# Designing a minibinder against a DUF6673 domain-containing protein

How does a binder hold a surface where acidic side chains, hydrophobic patches and exposed backbone lie side by side? Burying a polar group costs it its water, so close packing has to come with replacement hydrogen bonds or opposite charges. Our target, a DUF6673 domain-containing protein from Eubacteriales, poses this problem to a 94-residue minibinder.

Target sequence: MSLFKFGNLEAEIDFTDVLFLENLEDAKQAMKEEAARVPKTGKTADIIRAQCQCYFNFFDRVIGEGAHEEMFQGKISLNACLDAADELLKFENDEATKLNGRYSEYTIQQHGNRQQRRNYNKQHGKKQNKGNVTYYRNGNR

Starting binder: SLSFRERIREFLSRQRERIKEIAKGYMYTIMYAENSAVIILRGVVVRVAVDDDGRIFIRIEPARGADDDFIREMIEKAREIAEIAAEFVEEERS

The two are predicted to dock like this:
């Protein structure tokens, strides 16, 4: 698990957990539906409060009951909500990058050969398929 | 001089495999605040917090909006996690 931080909140989240990812998708869908019901006209403060409530519900669904209170400390600000959403997106991207690095260590990779495709001349044509790709399992010899 | 948050986070990190086994098959989240940590299971919450006198307490609470039948299913898992949290209270007192 990695630690997501915003405001007074620190939460352990595993972005590679299928149960979490399914919950995240459900929360995104719920927020989309709630946002569609926010009034388009009326007092600006009322519209912003309704928009913020969509984000409060979203974070409570993703992280857990009480999360938005720790994140926002009673402040009702659309900019703060957007900042928190940006931070969650950055966290998600950082975790995906870490996962790619770990996953690629377990798969066979083209090692140093670079460009070698040495022999493509044979018509290969085409698709130039020849990859000079050498795959190794990470094992001892 | 570790804060309450740092001390309970370190404790719970040592208990991670025990908590995962209790929660097996269900998502859980651990949320940390300055004077509390909350282990959130589906339908129930285990809260470890510091009161105004500086004493650490453990409380099991239903999650907001949780279905009663689902709470009943999860309450035994929450009790097992609360027993783990009680070990933190003992470490803090010794």
């Amino acid at each position: 698990m990695s630690l997501f931080k915003f405001g007074n909140l620190e939460a352990e989240i595993d972005f590679t957990d299928v149960l979490f990812l399914e919950n995240l998708e459900d929360a995104k869908q719920a927020m989309k539906e709630e946002a569609a019901r926010v009034p388009k006209t009326g007092k600006t403060a009322d519209i912003i409060r309704a928009q913020c409530q969509c984000y409060f519900n979203f974070f409570d669904r993703v992280i857990g009951e009480g999360a938005h209170e720790e994140m926002f400390q009673g402040k009702i600000s659309l900019n703060a909500c957007l900042d928190a959403a940006d931070e969650l997106l950055k966290f998600e991207n950082d975790e995906a990058t870490k996962l790619n690095g770990r996953y690629s260590e377990y798969t066979i990779q083209q090692h140093g050969n670079r460009q070698q495709r040495r022999n493509y001349n044979k018509q290969h044509g085409k698709k130039q398929n020849k990859g000079n790709v050498t795959y190794y399992r990470n094992g001892n010899r | 001089s570790l804060s309450f948050r740092e001390r309970i986070r370190e404790f719970l990190s040592r208990q991670r495999e025990r908590i995962k086994e209790i929660a097996k098959g269900y998502m859980y989240t651990i949320m940390y605040a300055e004077n509390s940590a909350v282990i959130i299971l589906r339908g129930v919450v285990v809260r470890v917090a510091v009161d105004d006198d500086g004493r650490i307490f453990i409380r099991i609470e239903p999650a907001r909006g949780a279905d009663d039948d689902f709470i009943r299913e999860m309450i035994e898992k929450a009790r097992e996690i609360a027993e783990i949290a009680a070990e933190f209270v003992e470490e803090e007192r010794s």

All structures and binding effects here are model predictions, and experiments might show otherwise.

At the start, the binder's first strand pairs with the target's backbone at E10 and E12, while arginines on its first helix form salt bridges with the same glutamates. Each variant is made from the working design, the best so far, and compared with it.

## R9->Y and Y32->F

Binder R9 packs on target L3 and forms a salt bridge with E10. Binder Y32 lies against target L3, E10 and E12, hydrogen-bonding to E12 and the E10 backbone.

The predicted effect on binding is detrimental. No reliable pose emerges. Losing a positive charge and a hydroxyl beside the glutamates may be costly, but their shares cannot be separated.

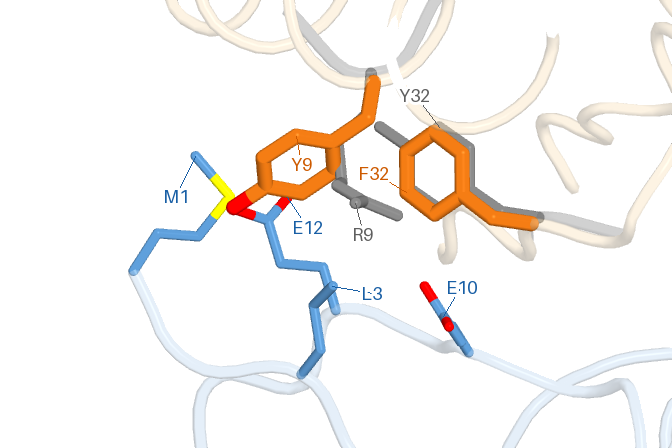
R9->Y and Y32->F with target L3, E10 and E12; in close-ups, old side chains are gray, new ones orange and target residues blue. Each close-up shows one of several predicted models, with close polar atoms joined by dashes; the text counts only contacts that most of the models share.

## I30->V

Binder I30, in the first strand, makes a backbone-to-backbone hydrogen bond with target E12.

Following this substitution, predicted binding is essentially unaltered, and I30 stays. The pose shifts, but valine keeps the bond, as is reasonable for another β-branched residue making a main-chain contact.

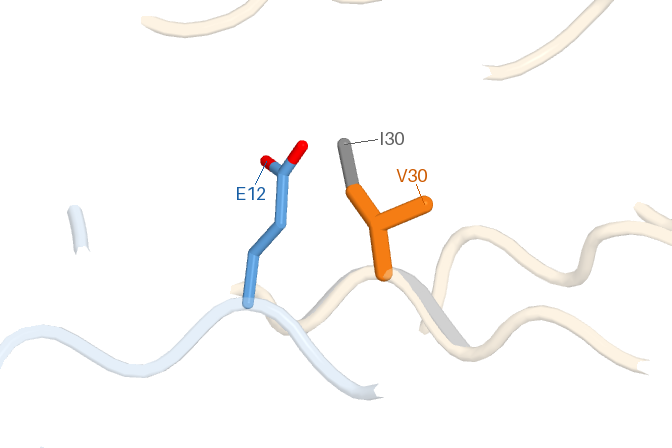
I30->V with target E12, the old binder overlaid on the new pose.

## T29->W and Y32->N

Binder T29, in the same strand, packs on target I63 and hydrogen-bonds to its backbone. Y32 rests on target L3, E10 and E12.

This variant is a weaker predicted binder than the working design. Its placement is uncertain. Tryptophan may crowd the space around target I63, and asparagine lacks tyrosine's broad packing face.

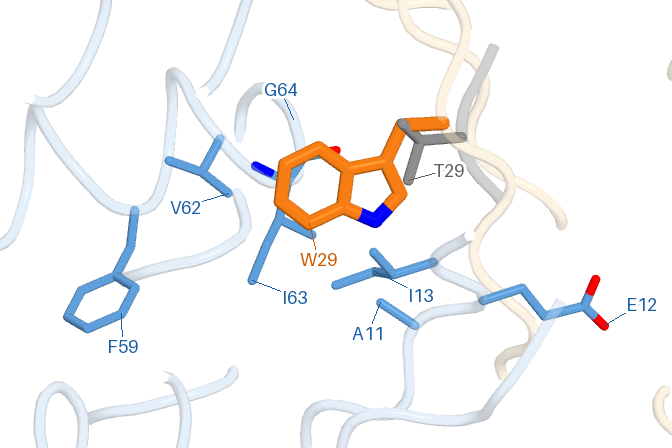
T29->W overlaid on the earlier pose, with target residues including V62, I63 and G64.

## Y32->R and A63->V

Binder Y32 contacts target L3, E10 and E12, while binder A63, in a loop, only grazes target E65.

The computed effect on binding is unfavorable. The model cannot dock the variant with confidence. Arginine might seem suited to glutamates, but its charge may not make up for the ring, or valine may disturb the loop.

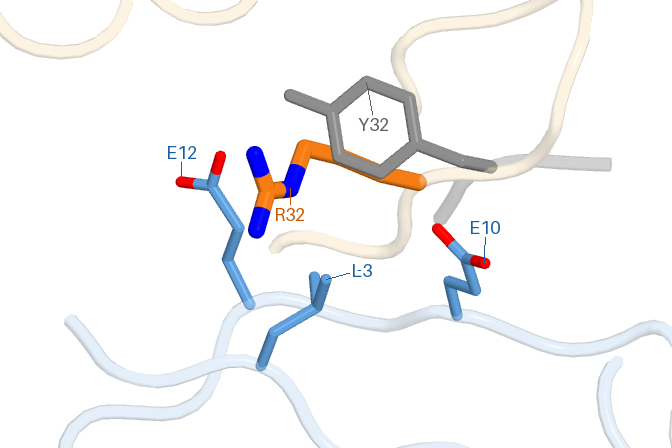
Y32->R overlaid on the earlier pose, with target L3, E10 and E12.

## I40->H and R64->Y

Binder I40, in the second strand, packs on target G64. The binder's loop residue R64 forms salt bridges with target E65 and E69.

Following these substitutions, predicted binding is about the same, and neither is kept. The pose is unreliable, so this is weak evidence that the old contacts are dispensable.

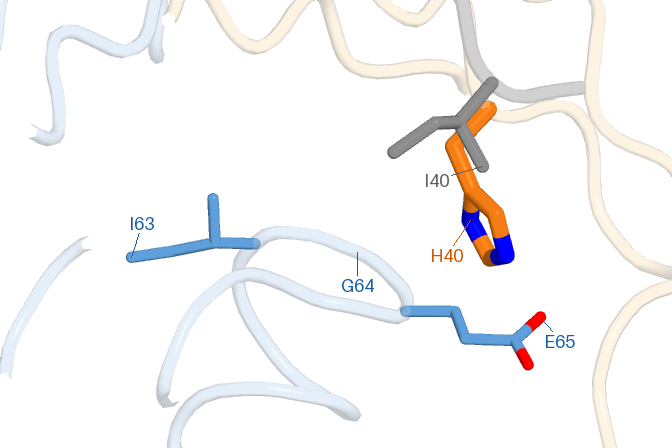
I40->H with target I63, G64 and E65.

## R16->Q and Y32->F

Binder R16, on the first helix, forms a salt bridge with target E12, which also accepts a hydrogen bond from binder Y32.

The variant is expected to bind more weakly than the working design. Again there is no dependable pose. Stripping both the charge and the hydroxyl may leave target E12 poorly partnered.

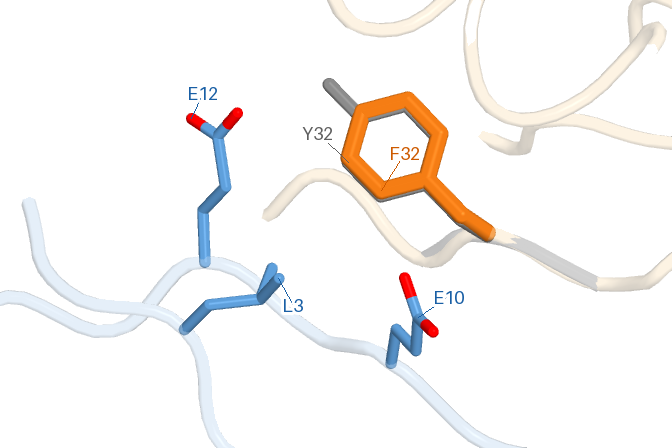
Y32->F overlaid on the earlier pose, with target L3, E10 and E12.

## R5->E and M27->Q

Binder R5, on the first helix, hydrogen-bonds to the target's N8 backbone and forms a salt bridge with E10. The binder's loop residue M27 packs on target L19, F20 and N23.

The modelled effect on binding is detrimental. Without a trustworthy pose we can only infer why: glutamate could repel target E10, and glutamine is a polar partner for a largely hydrophobic patch.

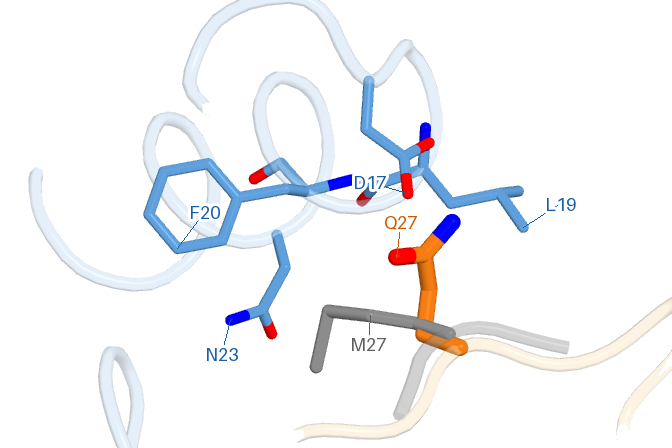
M27->Q overlaid on the earlier pose, with target D17, L19, F20 and N23.

## E34->P and S36->R

Binder E34 sits in the loop after the first strand, and S36 in the second strand. Neither touches the target consistently.

Following these substitutions, predicted binding is enhanced, and this becomes the working design. P34 packs on target N8, and R36 forms a salt bridge with target E70. Proline may stiffen the turn, and trading an acid for a base should suit this acidic surface. Either could carry the gain.

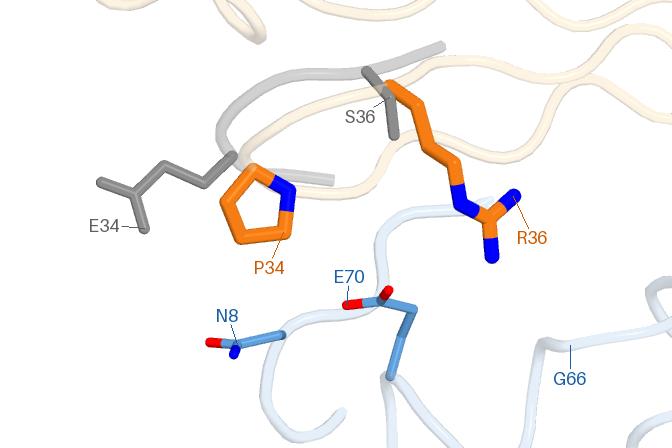
E34->P and S36->R with target N8, G66 and E70.

## D52->E and G65->F

Binder D52 and G65 are loop residues with no lasting target contact.

This variant is a weaker predicted binder than the working design. Neither new side chain settles on the target, so the contacts do not explain the loss.

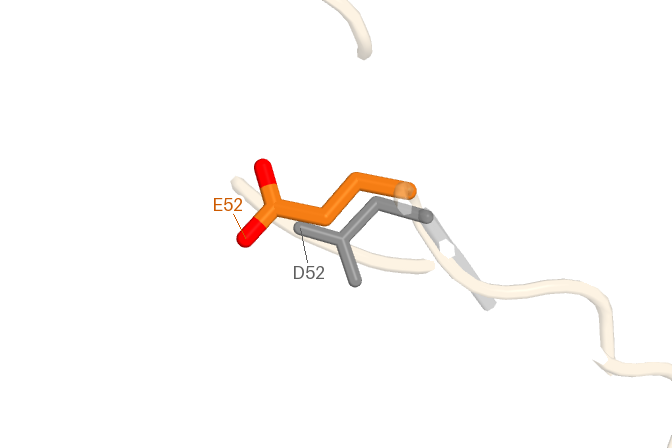
D52->E, with no target residue near enough to draw.

## A63->G and G65->F

Binder A63 and G65 share a loop, and neither has a steady contact in the working design.

The predicted effect on binding is favorable, and both are carried forward. F65 now packs on the target helix at N57, D60 and R61, while G63 brushes target E65. Binder E61 also no longer sits near the like charge of target E65. Since phenylalanine found no partner alongside D52->E, the flexibility of G63 may be what lets the ring reach the helix.

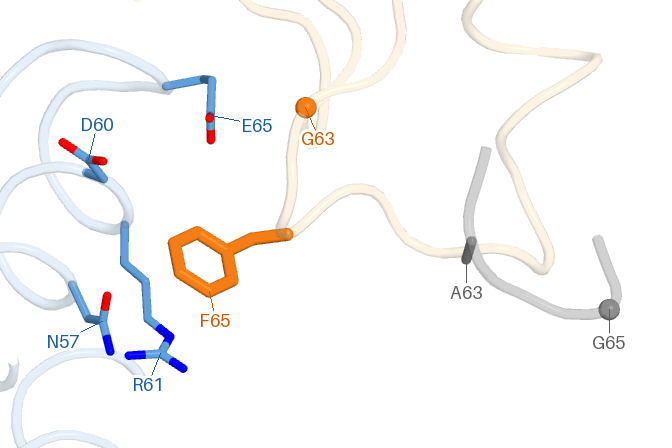
A63->G and G65->F with target N57, D60, R61 and E65, the old binder overlaid on the new pose.

## I8->V and E17->S

Binder I8 and E17 lie on the first helix, without steady target contacts.

Following these substitutions, predicted binding is sharply reduced. Neither new residue engages the target, yet binder M31 and R36 lose packing and binder E61 returns to the vicinity of target E65. The cause may be indirect, as valine and serine both favor helices less than the residues they replace.

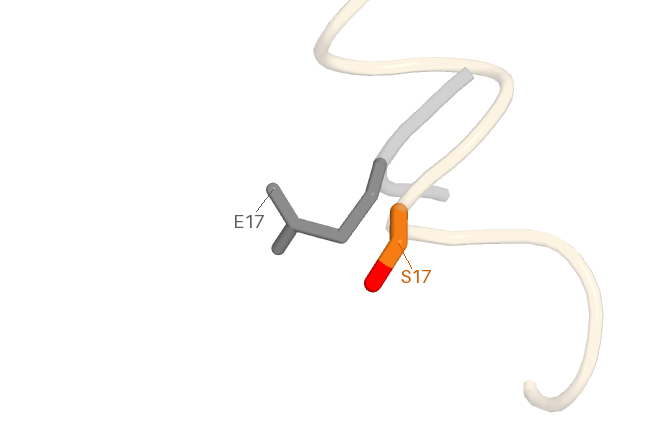
E17->S, with no target residue within drawing range.

## R16->S and I40->N

Binder R16 forms a salt bridge with target E12, and binder I40 rests on target G64.

This variant is a stronger predicted binder and becomes the working design. S16 gives up the salt bridge, while N40 packs on target I63 and G64 and hydrogen-bonds to the I63 backbone. Satisfying exposed main chain with an amide plausibly helps, although the two substitutions are not tested separately.

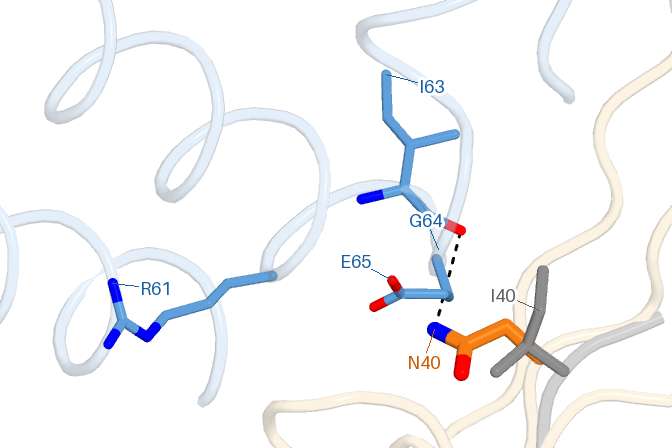
I40->N with target R61, I63, G64 and E65.

## E17->S and M31->I

Binder E17 has no steady contact. Binder M31, in the first strand, packs among target L9, A11, I63, G66 and A67.

The computed effect on binding is detrimental. The pose shifts, I31 trades target A11 and G66 for G64, and binder N40 loses its hold on target I63. A branched side chain may fit poorly here, but E17->S, also present in an earlier weakened variant, could be responsible.

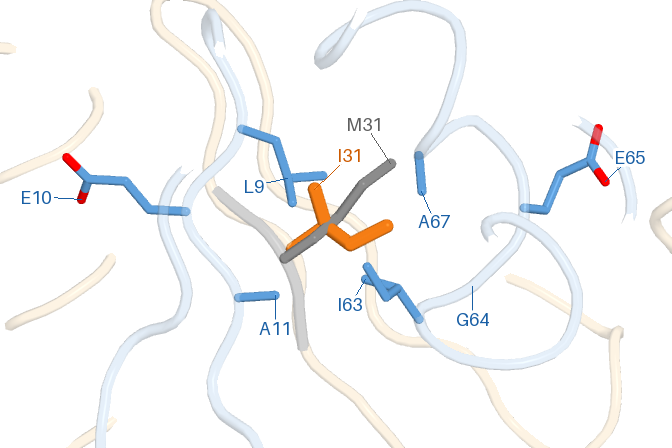
M31->I with target L9, A11, I63, G64 and A67, the old binder overlaid on the new pose.

## M31->Y

Binder M31 occupies the mostly nonpolar pocket formed by target L9, A11, I63, G66 and A67.

Following this substitution, predicted binding is enhanced, and Y31 joins the working design. It packs on target L9, A11, I63, G64, E65 and A67, and hydrogen-bonds to the backbone of E65 and A67. This gain belongs to one substitution. The ring probably fills the pocket while the hydroxyl satisfies its polar rim.

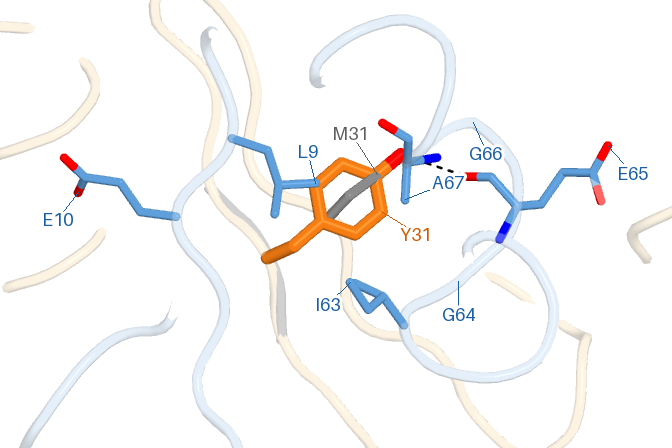
M31->Y with target L9, I63, G64, E65, G66 and A67.

## P34->G and F65->V

Binder P34 packs on target N8, and binder F65 on target N57, D60 and R61.

This variant is expected to bind far more weakly than the working design. G34 hardly reaches target N8, and V65 leaves the helix and merely grazes target E65. Binder R5 and N40 also lose their hydrogen bonds to the target backbone. Shrinking both loop contacts probably loosens the wider interface.

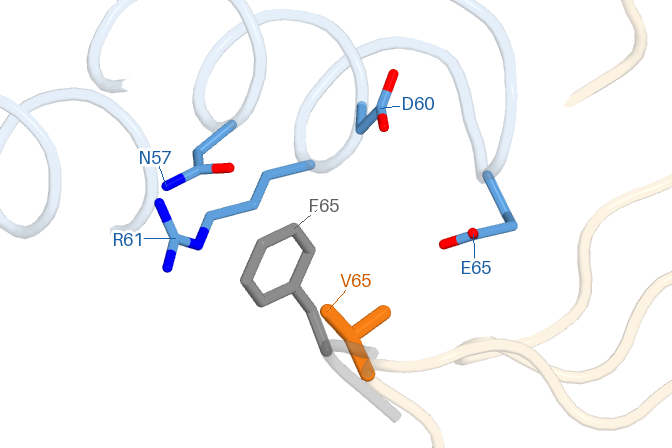
F65->V with target N57, D60, R61 and E65.

## Y31->H

Binder Y31 fills the pocket by target L9 and I63 and bonds to the backbone of E65 and A67.

The predicted effect on binding is unfavorable. Histidine keeps most of the packing but neither hydrogen bond, and binder N40 loses its bond to target I63. The smaller, more polar ring likely cannot reach as far as tyrosine's hydroxyl.

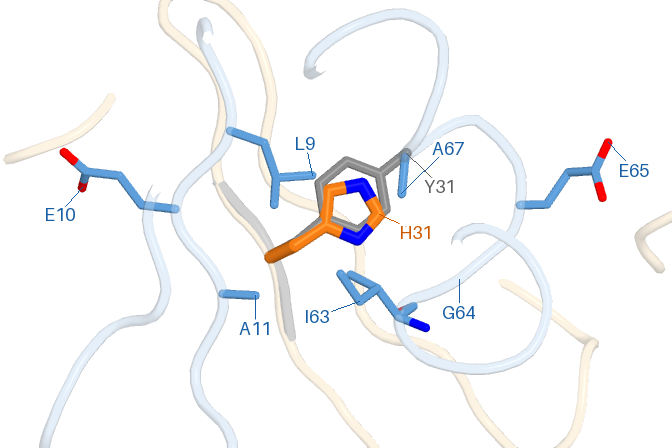
Y31->H with target L9, A11, I63, E65 and A67.

## Y32->E and P34->G

Binder Y32 pairs with the target's E10 backbone and both packs on and hydrogen-bonds to E12. Binder P34 rests on target N8.

Following these substitutions, predicted binding is reduced. E32 keeps the backbone pairing but loses target E12 and brings negative charge close to E10, while G34 scarcely meets target N8. Repulsion and a looser turn may both contribute.

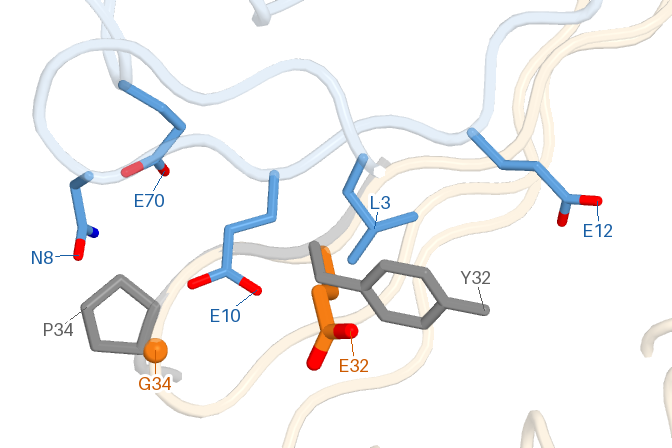
Y32->E and P34->G with target N8, E10 and E12.

## What the target wants from a binder

The best design overall carries R16->S, M31->Y, E34->P, S36->R, I40->N, A63->G and G65->F. It is predicted to bind far better than the start, with a confidently modelled interface.

Final binder: SLSFRERIREFLSRQSERIKEIAKGYMYTIYYAPNRAVINLRGVVVRVAVDDDGRIFIRIEPGRFADDDFIREMIEKAREIAEIAAEFVEEERS

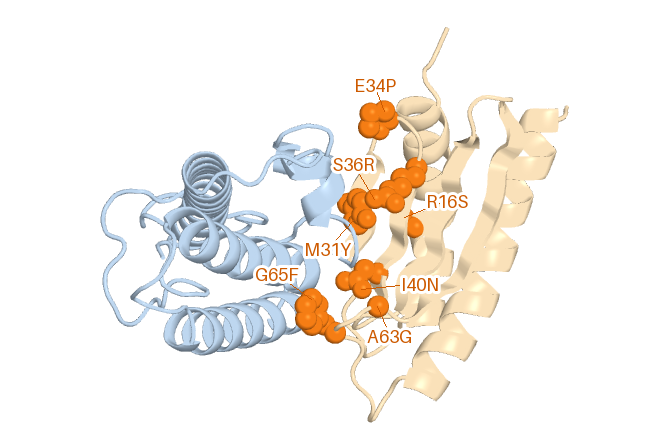
The final complex, with the target pale blue, the binder pale orange and side chains that differ from the start as orange spheres.

The predictions favor a binder strand paired with target E10 and E12, carrying tyrosine at position 31 to combine pocket packing with backbone hydrogen bonds. This is the best-isolated preference. Tyrosine also appears suited to binder position 32, though every replacement came with a second substitution. Position 30 accepts isoleucine or valine.

Around this strand, the favored binder has R5 and R9 by target E10, R36 by E69 and E70, and R64 by D60 and E65. Its M27 covers target L19 and F20, P34 rests on N8, and N40 bonds to the I63 backbone. Its F65, accompanied by G63, lies on the target helix at N57, D60 and R61.

The predictions argue against isoleucine or histidine at binder position 31, the latter more firmly. Paired substitutions also caution against acids near target E10, shrinking binder P34 and F65, and weakening the binder's first helix, even where it does not touch the target.